# Tuning a nanobody against a cyanobacterial biotin ligase

The binder covers a mostly helical surface of its target, a cyanobacterial biotin–[biotin carboxyl-carrier protein] ligase. Aromatic, aliphatic and charged side chains mingle there, with a strand and some loops alongside.

Target sequence: MPLDPFSSAGFGSSCLPSWLRWVESCSSTNTWAMQRDNLHHGEVVFTRQQTAGRGQHGRTWYAPPGVLTASFVLDRLHSSQLPGLSLTAGLAVIYAVQDLLPNLSSKLWLKWSNDVLIEERKLAGILCEAASRGSHTRVVVGIGLNRCADFTQAGLDPDLVNNAVSLYQVSESVPEELALLERLRHYLLQVSDVCQRDGIAALIPQLRDRDFLYSRPVTIELAGEQISGQAIGIDTCGRLLVQLQAEVKALVSGRVVWWGDKRVSSVAD

Starting nanobody sequence: QVQLQESGGGLVQAGGSLRLSCAASGSSLFSREITWYRQAPGKQREWVATMPFVLITRYASSVEGRFTLSRDNAKNTVYLQMNSLKPEDTAVYYCNLILRGKEYWGQGTQVTVSS

Predicted complex (target, then binder):
Amino acid sequence: MPLDPFSSAGFGSSCLPSWLRWVESCSSTNTWAMQRDNLHHGEVVFTRQQTAGRGQHGRTWYAPPGVLTASFVLDRLHSSQLPGLSLTAGLAVIYAVQDLLPNLSSKLWLKWSNDVLIEERKLAGILCEAASRGSHTRVVVGIGLNRCADFTQAGLDPDLVNNAVSLYQVSESVPEELALLERLRHYLLQVSDVCQRDGIAALIPQLRDRDFLYSRPVTIELAGEQISGQAIGIDTCGRLLVQLQAEVKALVSGRVVWWGDKRVSSVAD
Amino acid sequence: QVQLQESGGGLVQAGGSLRLSCAASGSSLFSREITWYRQAPGKQREWVATMPFVLITRYASSVEGRFTLSRDNAKNTVYLQMNSLKPEDTAVYYCNLILRGKEYWGQGTQVTVSS
């Protein structure tokens, strides 16, 4: 195993970029970033030891060794521009990984609402949080990216073993943590600028092109109920459109608990 | 049916230029992510450049400064302008489109750069 790129053997602490806040341990990088007034747009909070990571809907995010765990501060968005942000952050993840591992480009997908996949297995999860801070909104995009975690080890949750993947498992070269953080920051700032200027609608074609669920039967769990139908795309507000027998439901949130193989779409172009 | 057709390949001496075209039928390329790859005999497919619609075009380091992507929406075509060609650029060039959850490839166009 190569040495830790943030250690004194690889990089001294004085070599870290000005935009990076390295934290030895914290409960959650999102929580840490949300609690600090001295963080600015474009700064990144990174840790290798997150003890109480959070996922969507109150779920726990596990970050075993080898998961890149960071939160990105994006303070130039208005609250009206936050719907669909996790999807646009997912595009930023795809582009960051493409830059460093371009042969994965055709294998990277968005799974609504907040996952990035390699083929059918989860590479990254995204959690966007926001709060008012006087005259502006603190926006934090938390990303857990499976860099070199080994999900095949005994004792892990079977769902993780079967449904997660790391870059190490699919590539002979694994990007350094700092390189990933820099590329993620680069693209998150770009998508943030587009959303601020033109809204999420400007990125909807790109989101739809990377839409893993498009034309698949799906089951979505929402508020203790299950909704089953055919996923027919993402609307201009970032909602998942599910075709039921007689109607289309537009879902703001929910957990995708099952999907099937693609069919010839009834929503043909 | 979405189909991609590359053209513009051929034989050129080192230092020369070629312009490759990727023309689409069955769907518009407007606001779509288009990627070029190349594959030399006996080697793995290599990424060349990606043109995402609203984000900055990216190039492999081996071609940056020499290759330029552009698009002509009226002709539903993306171009790869290749200047200062080297023998190492010899390969079959493929365009790739990610559209509505599916990947499309053209059949490729051969570029041969003689020294």

Residues are numbered sequentially along each chain, not by an antibody scheme. All structures and binding changes here come from computer prediction rather than measurement. Each design is compared with its parent, the best design up to that point.

## Design 1: R to Y at position 58

Q: Should R to Y at position 58, in CDR2, be avoided?

A: Yes, predicted binding drops. The parent's R58 forms a salt bridge with target D99, despite lying near the like charge of target R183. With tyrosine, the binder has no reliable pose, which suggests that the charge pair is worth having. The parent stays.

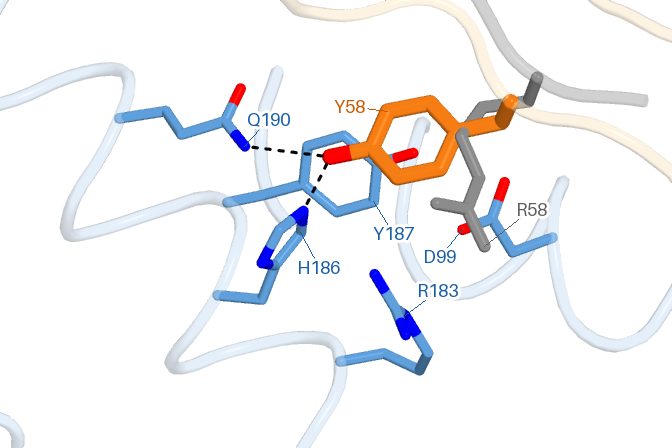
R to Y at position 58 near target D99, R183 and Y187, with the old side chain gray, the new one orange and target residues blue. Only one of the repeated predictions is pictured each time, with dashes for its possible hydrogen bonds; a bond that most other predictions lack is treated as absent in the text.

## Design 2: L to N at position 99, G to Y at 101, E to N at 103

Q: What happens to affinity when these three CDR3 mutations are introduced?

A: Predicted affinity holds steady. Binder G101 makes backbone hydrogen bonds to target D209 and K262; tyrosine exchanges them for a hydrogen bond to target Y214 and packing against Y214 and V267. Binder N99 reaches target D269, while N103 still touches target S106 but loses the hydrogen bond. Gains and losses may cancel, and the parent stays.

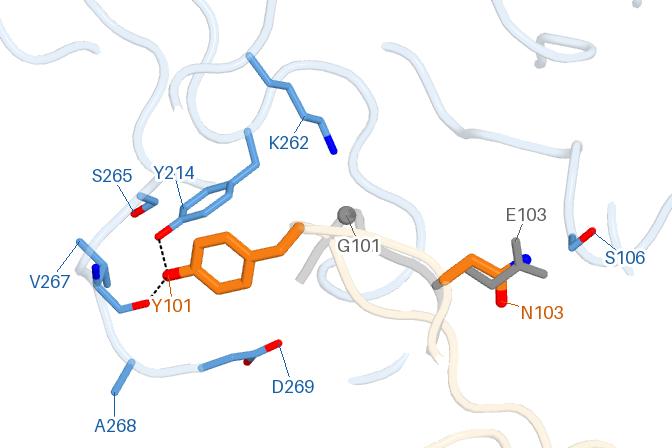
G to Y at position 101 and E to N at 103 near target S106, Y214 and V267, with the old binder laid onto the new pose.

## Design 3: L to F at position 55, K to R at 102

Q: Suppose L to F at position 55 and K to R at 102 were present. Would this be a poorer binder?

A: No, a better one, by prediction. In CDR2, F55 rests against target Y95 and Q190 as leucine does, but offers a broader, aromatic face. In CDR3, lysine only grazes the target, whereas R102 lies against target K262 and hydrogen-bonds to the R263 backbone. Either mutation could account for the gain, and both carry forward.

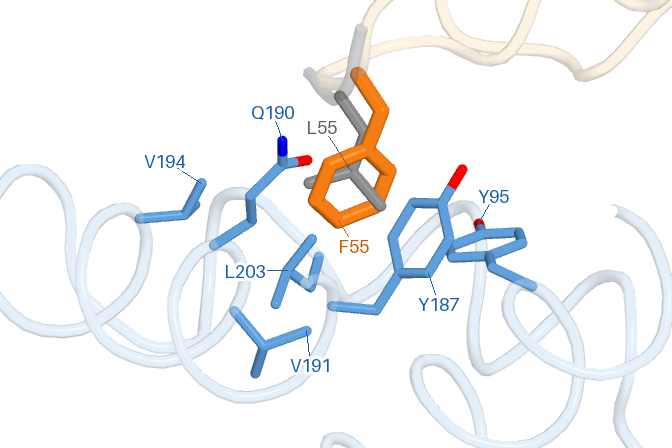
L to F at position 55 beside target Y95, Y187 and Q190.

## Design 4: E to T at position 33, R to N at 58, E to L at 103

Q: Could these mutations, one in each CDR, weaken the interaction?

A: Yes, they likely weaken it greatly, and the prediction yields no dependable pose. In the parent, E33 pairs with target R210 and hydrogen-bonds to Q98, R58 pairs with target D99, and E103 hydrogen-bonds to target S106. All three charges disappear together. Losing R58 is a plausible cause, given design 1, but is not isolated here. The parent stays.

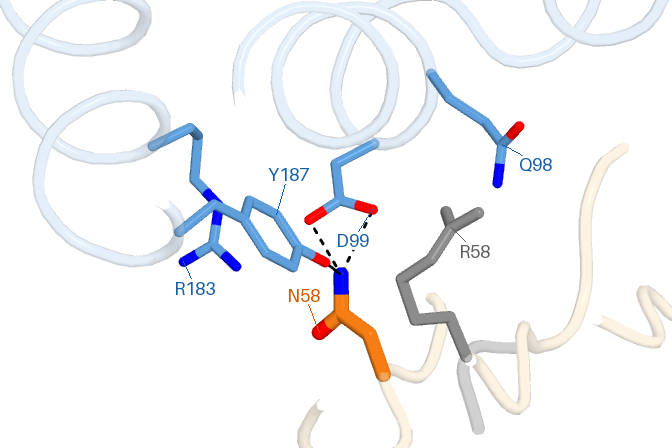
R to N at position 58 near target Q98, D99 and R183.

## Design 5: P to R at position 52, V to L at 54

Q: Is binding better after P to R at position 52 and V to L at 54, or not?

A: Far better, the prediction says. Proline makes no lasting contact from this part of CDR2. Arginine stretches along target Y95, hydrogen-bonds to Q98 and Y187, and forms a salt bridge with D99. Binder L54, like the valine, only brushes the hydrophobic patch around target V194 and L203. The contacts point to R52, though it is not tested alone. Both mutations join the parent.

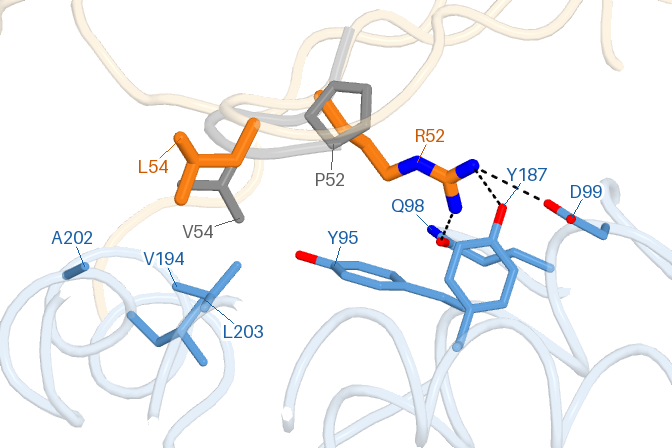
P to R at position 52 and V to L at 54 near target Y95, Q98, D99, Y187 and L203.

## Design 6: F to G at position 55, I to R at 98

Q: Could you tell me whether F to G at position 55, with I to R at 98, tends to improve or spoil binding?

A: The pair is predicted to spoil it badly. Glycine gives up the ring's packing against target Y95, Y187, Q190 and L203. In CDR3, binder I98 nestles among target S106, W109, D209 and R210. Arginine there adds hydrogen bonds to the target backbone at S105 and S106, but brings a positive charge close to R210. Lost packing and repulsion may both contribute. The parent stays.

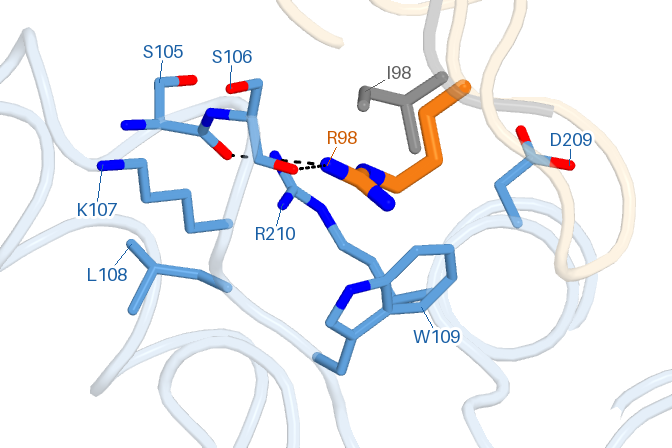
I to R at position 98 among target S106, W109, D209 and R210.

## Design 7: L to A at position 99, R to L at 102

Q: Should L to A at position 99 and R to L at 102 be avoided?

A: Not necessarily; together they are neutral in the prediction. Binder residue 99 hardly reaches target D209 either way, and L102 leans on target K262 as arginine does. That contact apparently needs no charge. The parent stays.

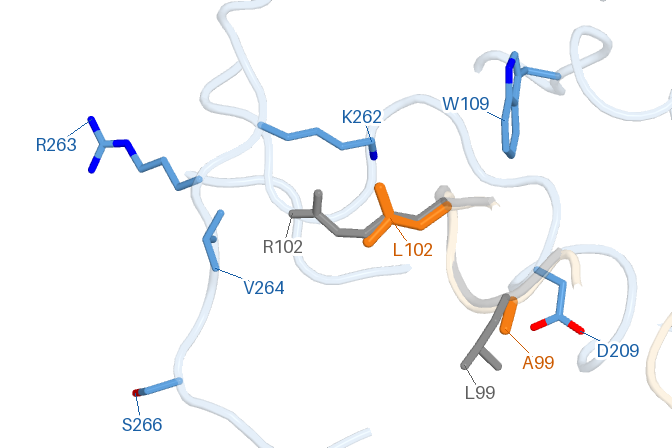
L to A at position 99 and R to L at 102 near target D209 and K262.

## Design 8: R to K at position 52, R to Y at 102

Q: What happens to affinity with R to K at position 52 and R to Y at 102?

A: Predicted affinity falls. Binder K52 keeps the links to target Y95, D99 and Y187, but not Q98. Binder Y102 adds contacts with target Y214, S215, R263 and S265. Meanwhile, binder F55 loses its packing against target Y95, Y187 and Q190. That shift may outweigh the new contacts, although neither mutation can be singled out. The parent stays.

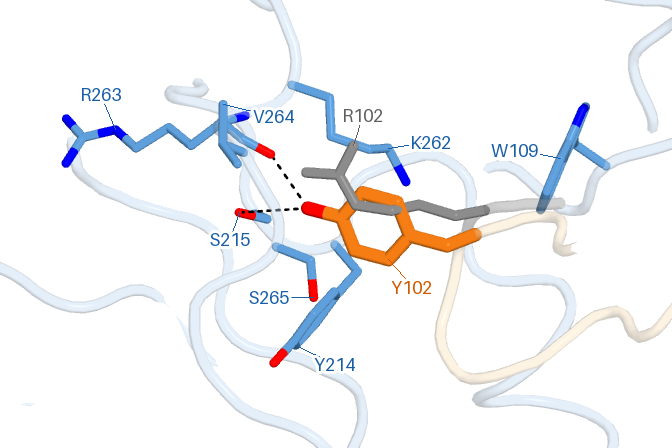
R to Y at position 102 near target Y214, S215, K262, R263 and S265.

## Design 9: R to E at position 32, R to Q at 100

Q: Suppose R to E at position 32 and R to Q at 100 were present. Would binding be poorer?

A: Yes, much poorer in the prediction, with no trustworthy pose. In CDR1, R32 forms a salt bridge with target D209, so glutamate would set acid against acid. Binder R100 hydrogen-bonds to D209 through its backbone, as glutamine also could, and rests on target Y214. The charge reversal is therefore the likelier cause. The parent stays.

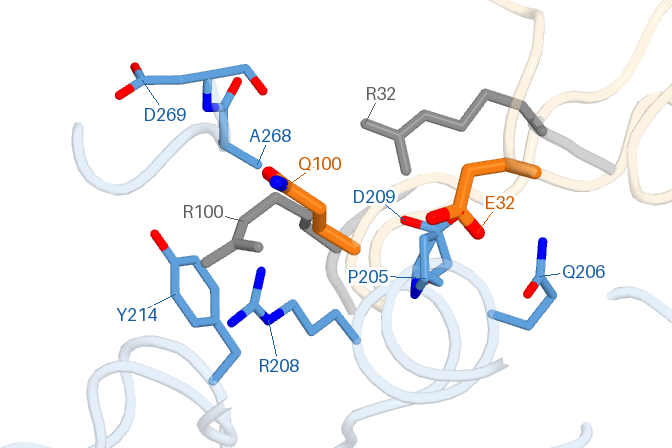
R to E at position 32 and R to Q at 100 near target D209 and Y214, with the variant laid onto the parent's pose.

## Design 10: E to D at position 33

Q: Could E to D at position 33 weaken the interaction?

A: Unlikely; it is predicted to strengthen it. The shorter acid gives up glutamate's salt bridge with target R210 and hydrogen bond to Q98, and instead hydrogen-bonds to target Y95. It may fit more comfortably, but the contacts alone do not explain the gain. Binder D33 carries forward.

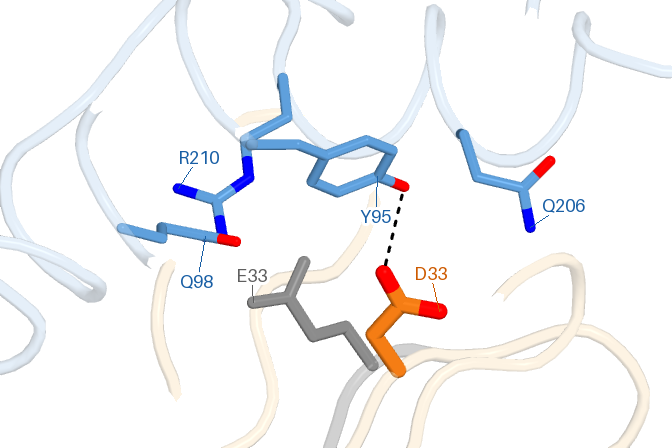
E to D at position 33 near target Y95, Q98 and R210.

## Design 11: S to M at position 31, T to D at 57, E to S at 103

Q: Is binding better after these mutations, one in each CDR, or not?

A: Better, yes, as modelled. The mutated sites reveal little about why: M31 keeps serine's backbone hydrogen bond to target Q206, binder residue 57 still has no stable contact, and residue 103 still skims target S106 and W109. Elsewhere, binder L54 settles against target Q206 and framework W105 against target S106. Binder R58 no longer lies close to target R183, and R52 loses its bond to target Q98. A small resettling may be responsible. All three mutations join the parent.

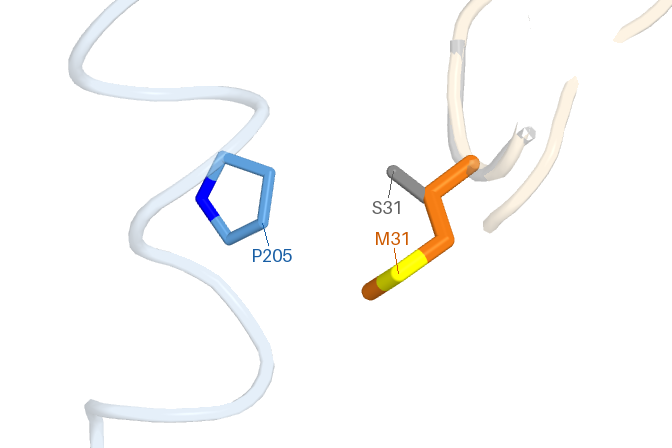
S to M at position 31 beside target P205.

## Design 12: L to M at position 99

Q: Could you tell me whether L to M at position 99 tends to improve or spoil binding?

A: It seems to do neither in the prediction. Methionine, like leucine, makes only glancing contact with target D209, and neighbouring binder I98 loses its packing on that residue at no evident cost. The parent stays.

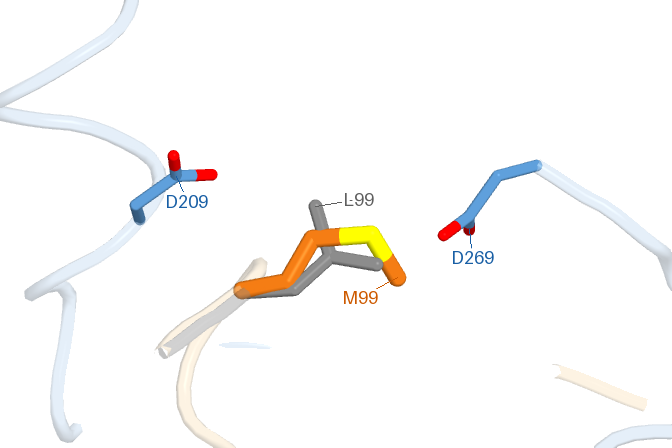
L to M at position 99 near target D209 and D269.

## Design 13: L to R at position 99, R to G at 100

Q: Should L to R at position 99 and R to G at 100 be avoided?

A: Not necessarily; predicted binding is about the same. Binder R99 gains a salt bridge with target D209, while G100 loses arginine's backbone hydrogen bonds to D209 and its packing on target Y214. These changes may offset each other, or both may matter little. The parent stays.

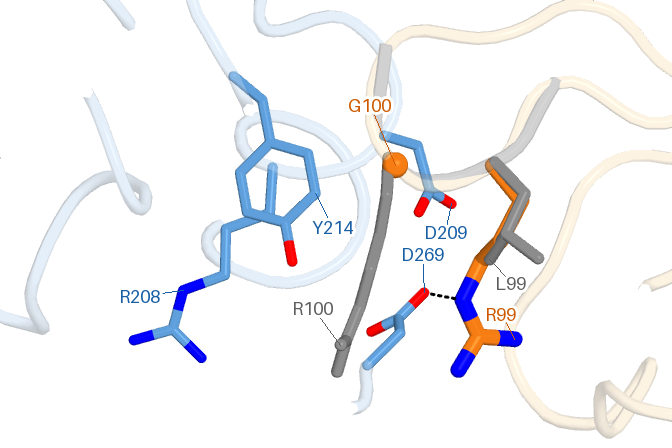
L to R at position 99 and R to G at 100 near target R208, D209 and Y214.

## Design 14: R to V at position 100

Q: What happens to affinity when R to V at position 100 is introduced?

A: It is expected to hold steady. Valine preserves the backbone hydrogen bonds to target D209 and the packing on Y214. Arginine's charge thus seems dispensable here, which strengthens the suspicion about position 32 in design 9. The parent stays.

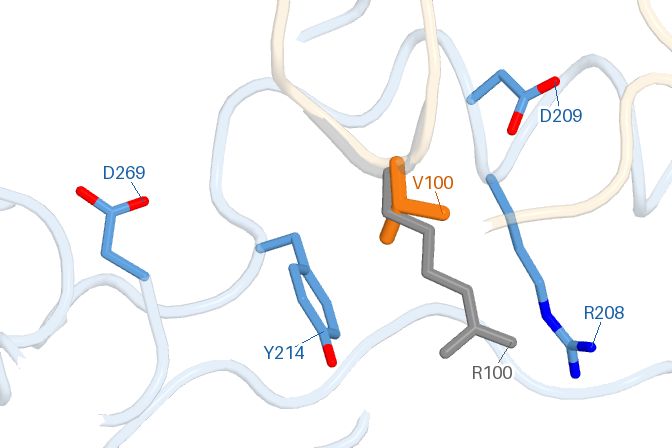
R to V at position 100 near target D209 and Y214.

## Design 15: F to Y at position 55, I to Y at 98, G to L at 101

Q: Suppose these three mutations were present. Would this become a poorer binder?

A: Yes, a far poorer one is predicted, and its placement becomes uncertain. The mutations add a hydroxyl where F55 meets target Y95, Y187 and Q190, a ring where I98 meets target W109 and R210, and a side chain where G101 bonds to target D209 and K262. Crowding is plausible. Since design 2 tolerates tyrosine at 101, suspicion leans toward binder positions 55 and 98. The parent stays.

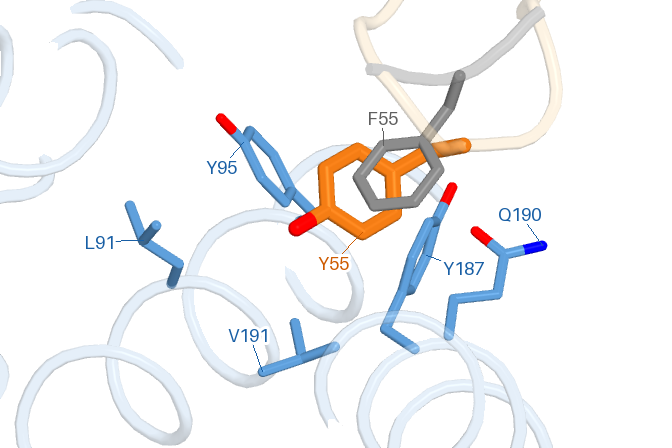
F to Y at position 55 among target L91, Y95, Y187, Q190 and V191.

## Design 16: R to H at position 100

Q: Could R to H at position 100 weaken the interaction?

A: Unlikely; predicted binding stays similar. Histidine keeps the backbone bonds to target D209 and the packing on Y214, and also touches target D269 without clear benefit. The parent stays.

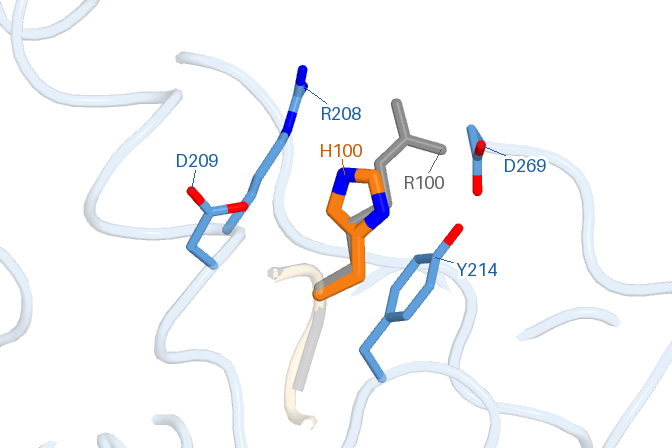
R to H at position 100 near target D209, Y214 and D269.

## The resulting design

Design 11 is the best overall, with a confidently modelled interface and far better predicted binding than the start. It carries M31, D33, R52, L54, F55, D57, R102 and S103.

Final sequence: QVQLQESGGGLVQAGGSLRLSCAASGSSLFMRDITWYRQAPGKQREWVATMRFLFIDRYASSVEGRFTLSRDNAKNTVYLQMNSLKPEDTAVYYCNLILRGRSYWGQGTQVTVSS

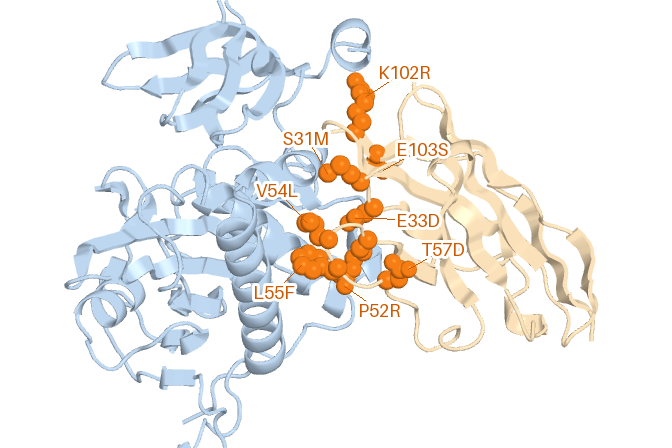
The final complex, with the target pale blue, the binder pale orange and side chains that differ from the start as orange spheres.

## What this target wants from a binder

The predictions favor positive side chains facing the target's acids: arginines at binder positions 52 and 58 for target D99, and at 32 for target D209. They also favor phenylalanine at binder position 55 against target Y95, Y187 and Q190, and isoleucine at 98 beside target W109 and R210. At binder position 33, aspartate bonded to target Y95 is preferred to glutamate.

Binder positions 99 to 103 are more forgiving. Residues 100 and 101 contact target D209 through their backbones, and varied side chains along this stretch leave predicted binding similar.

The predictions argue against replacing binder R58. With less certainty, because the mutations come in groups, they also discourage an acid at 32, lysine at 52, glycine or tyrosine at 55, and arginine or tyrosine at 98.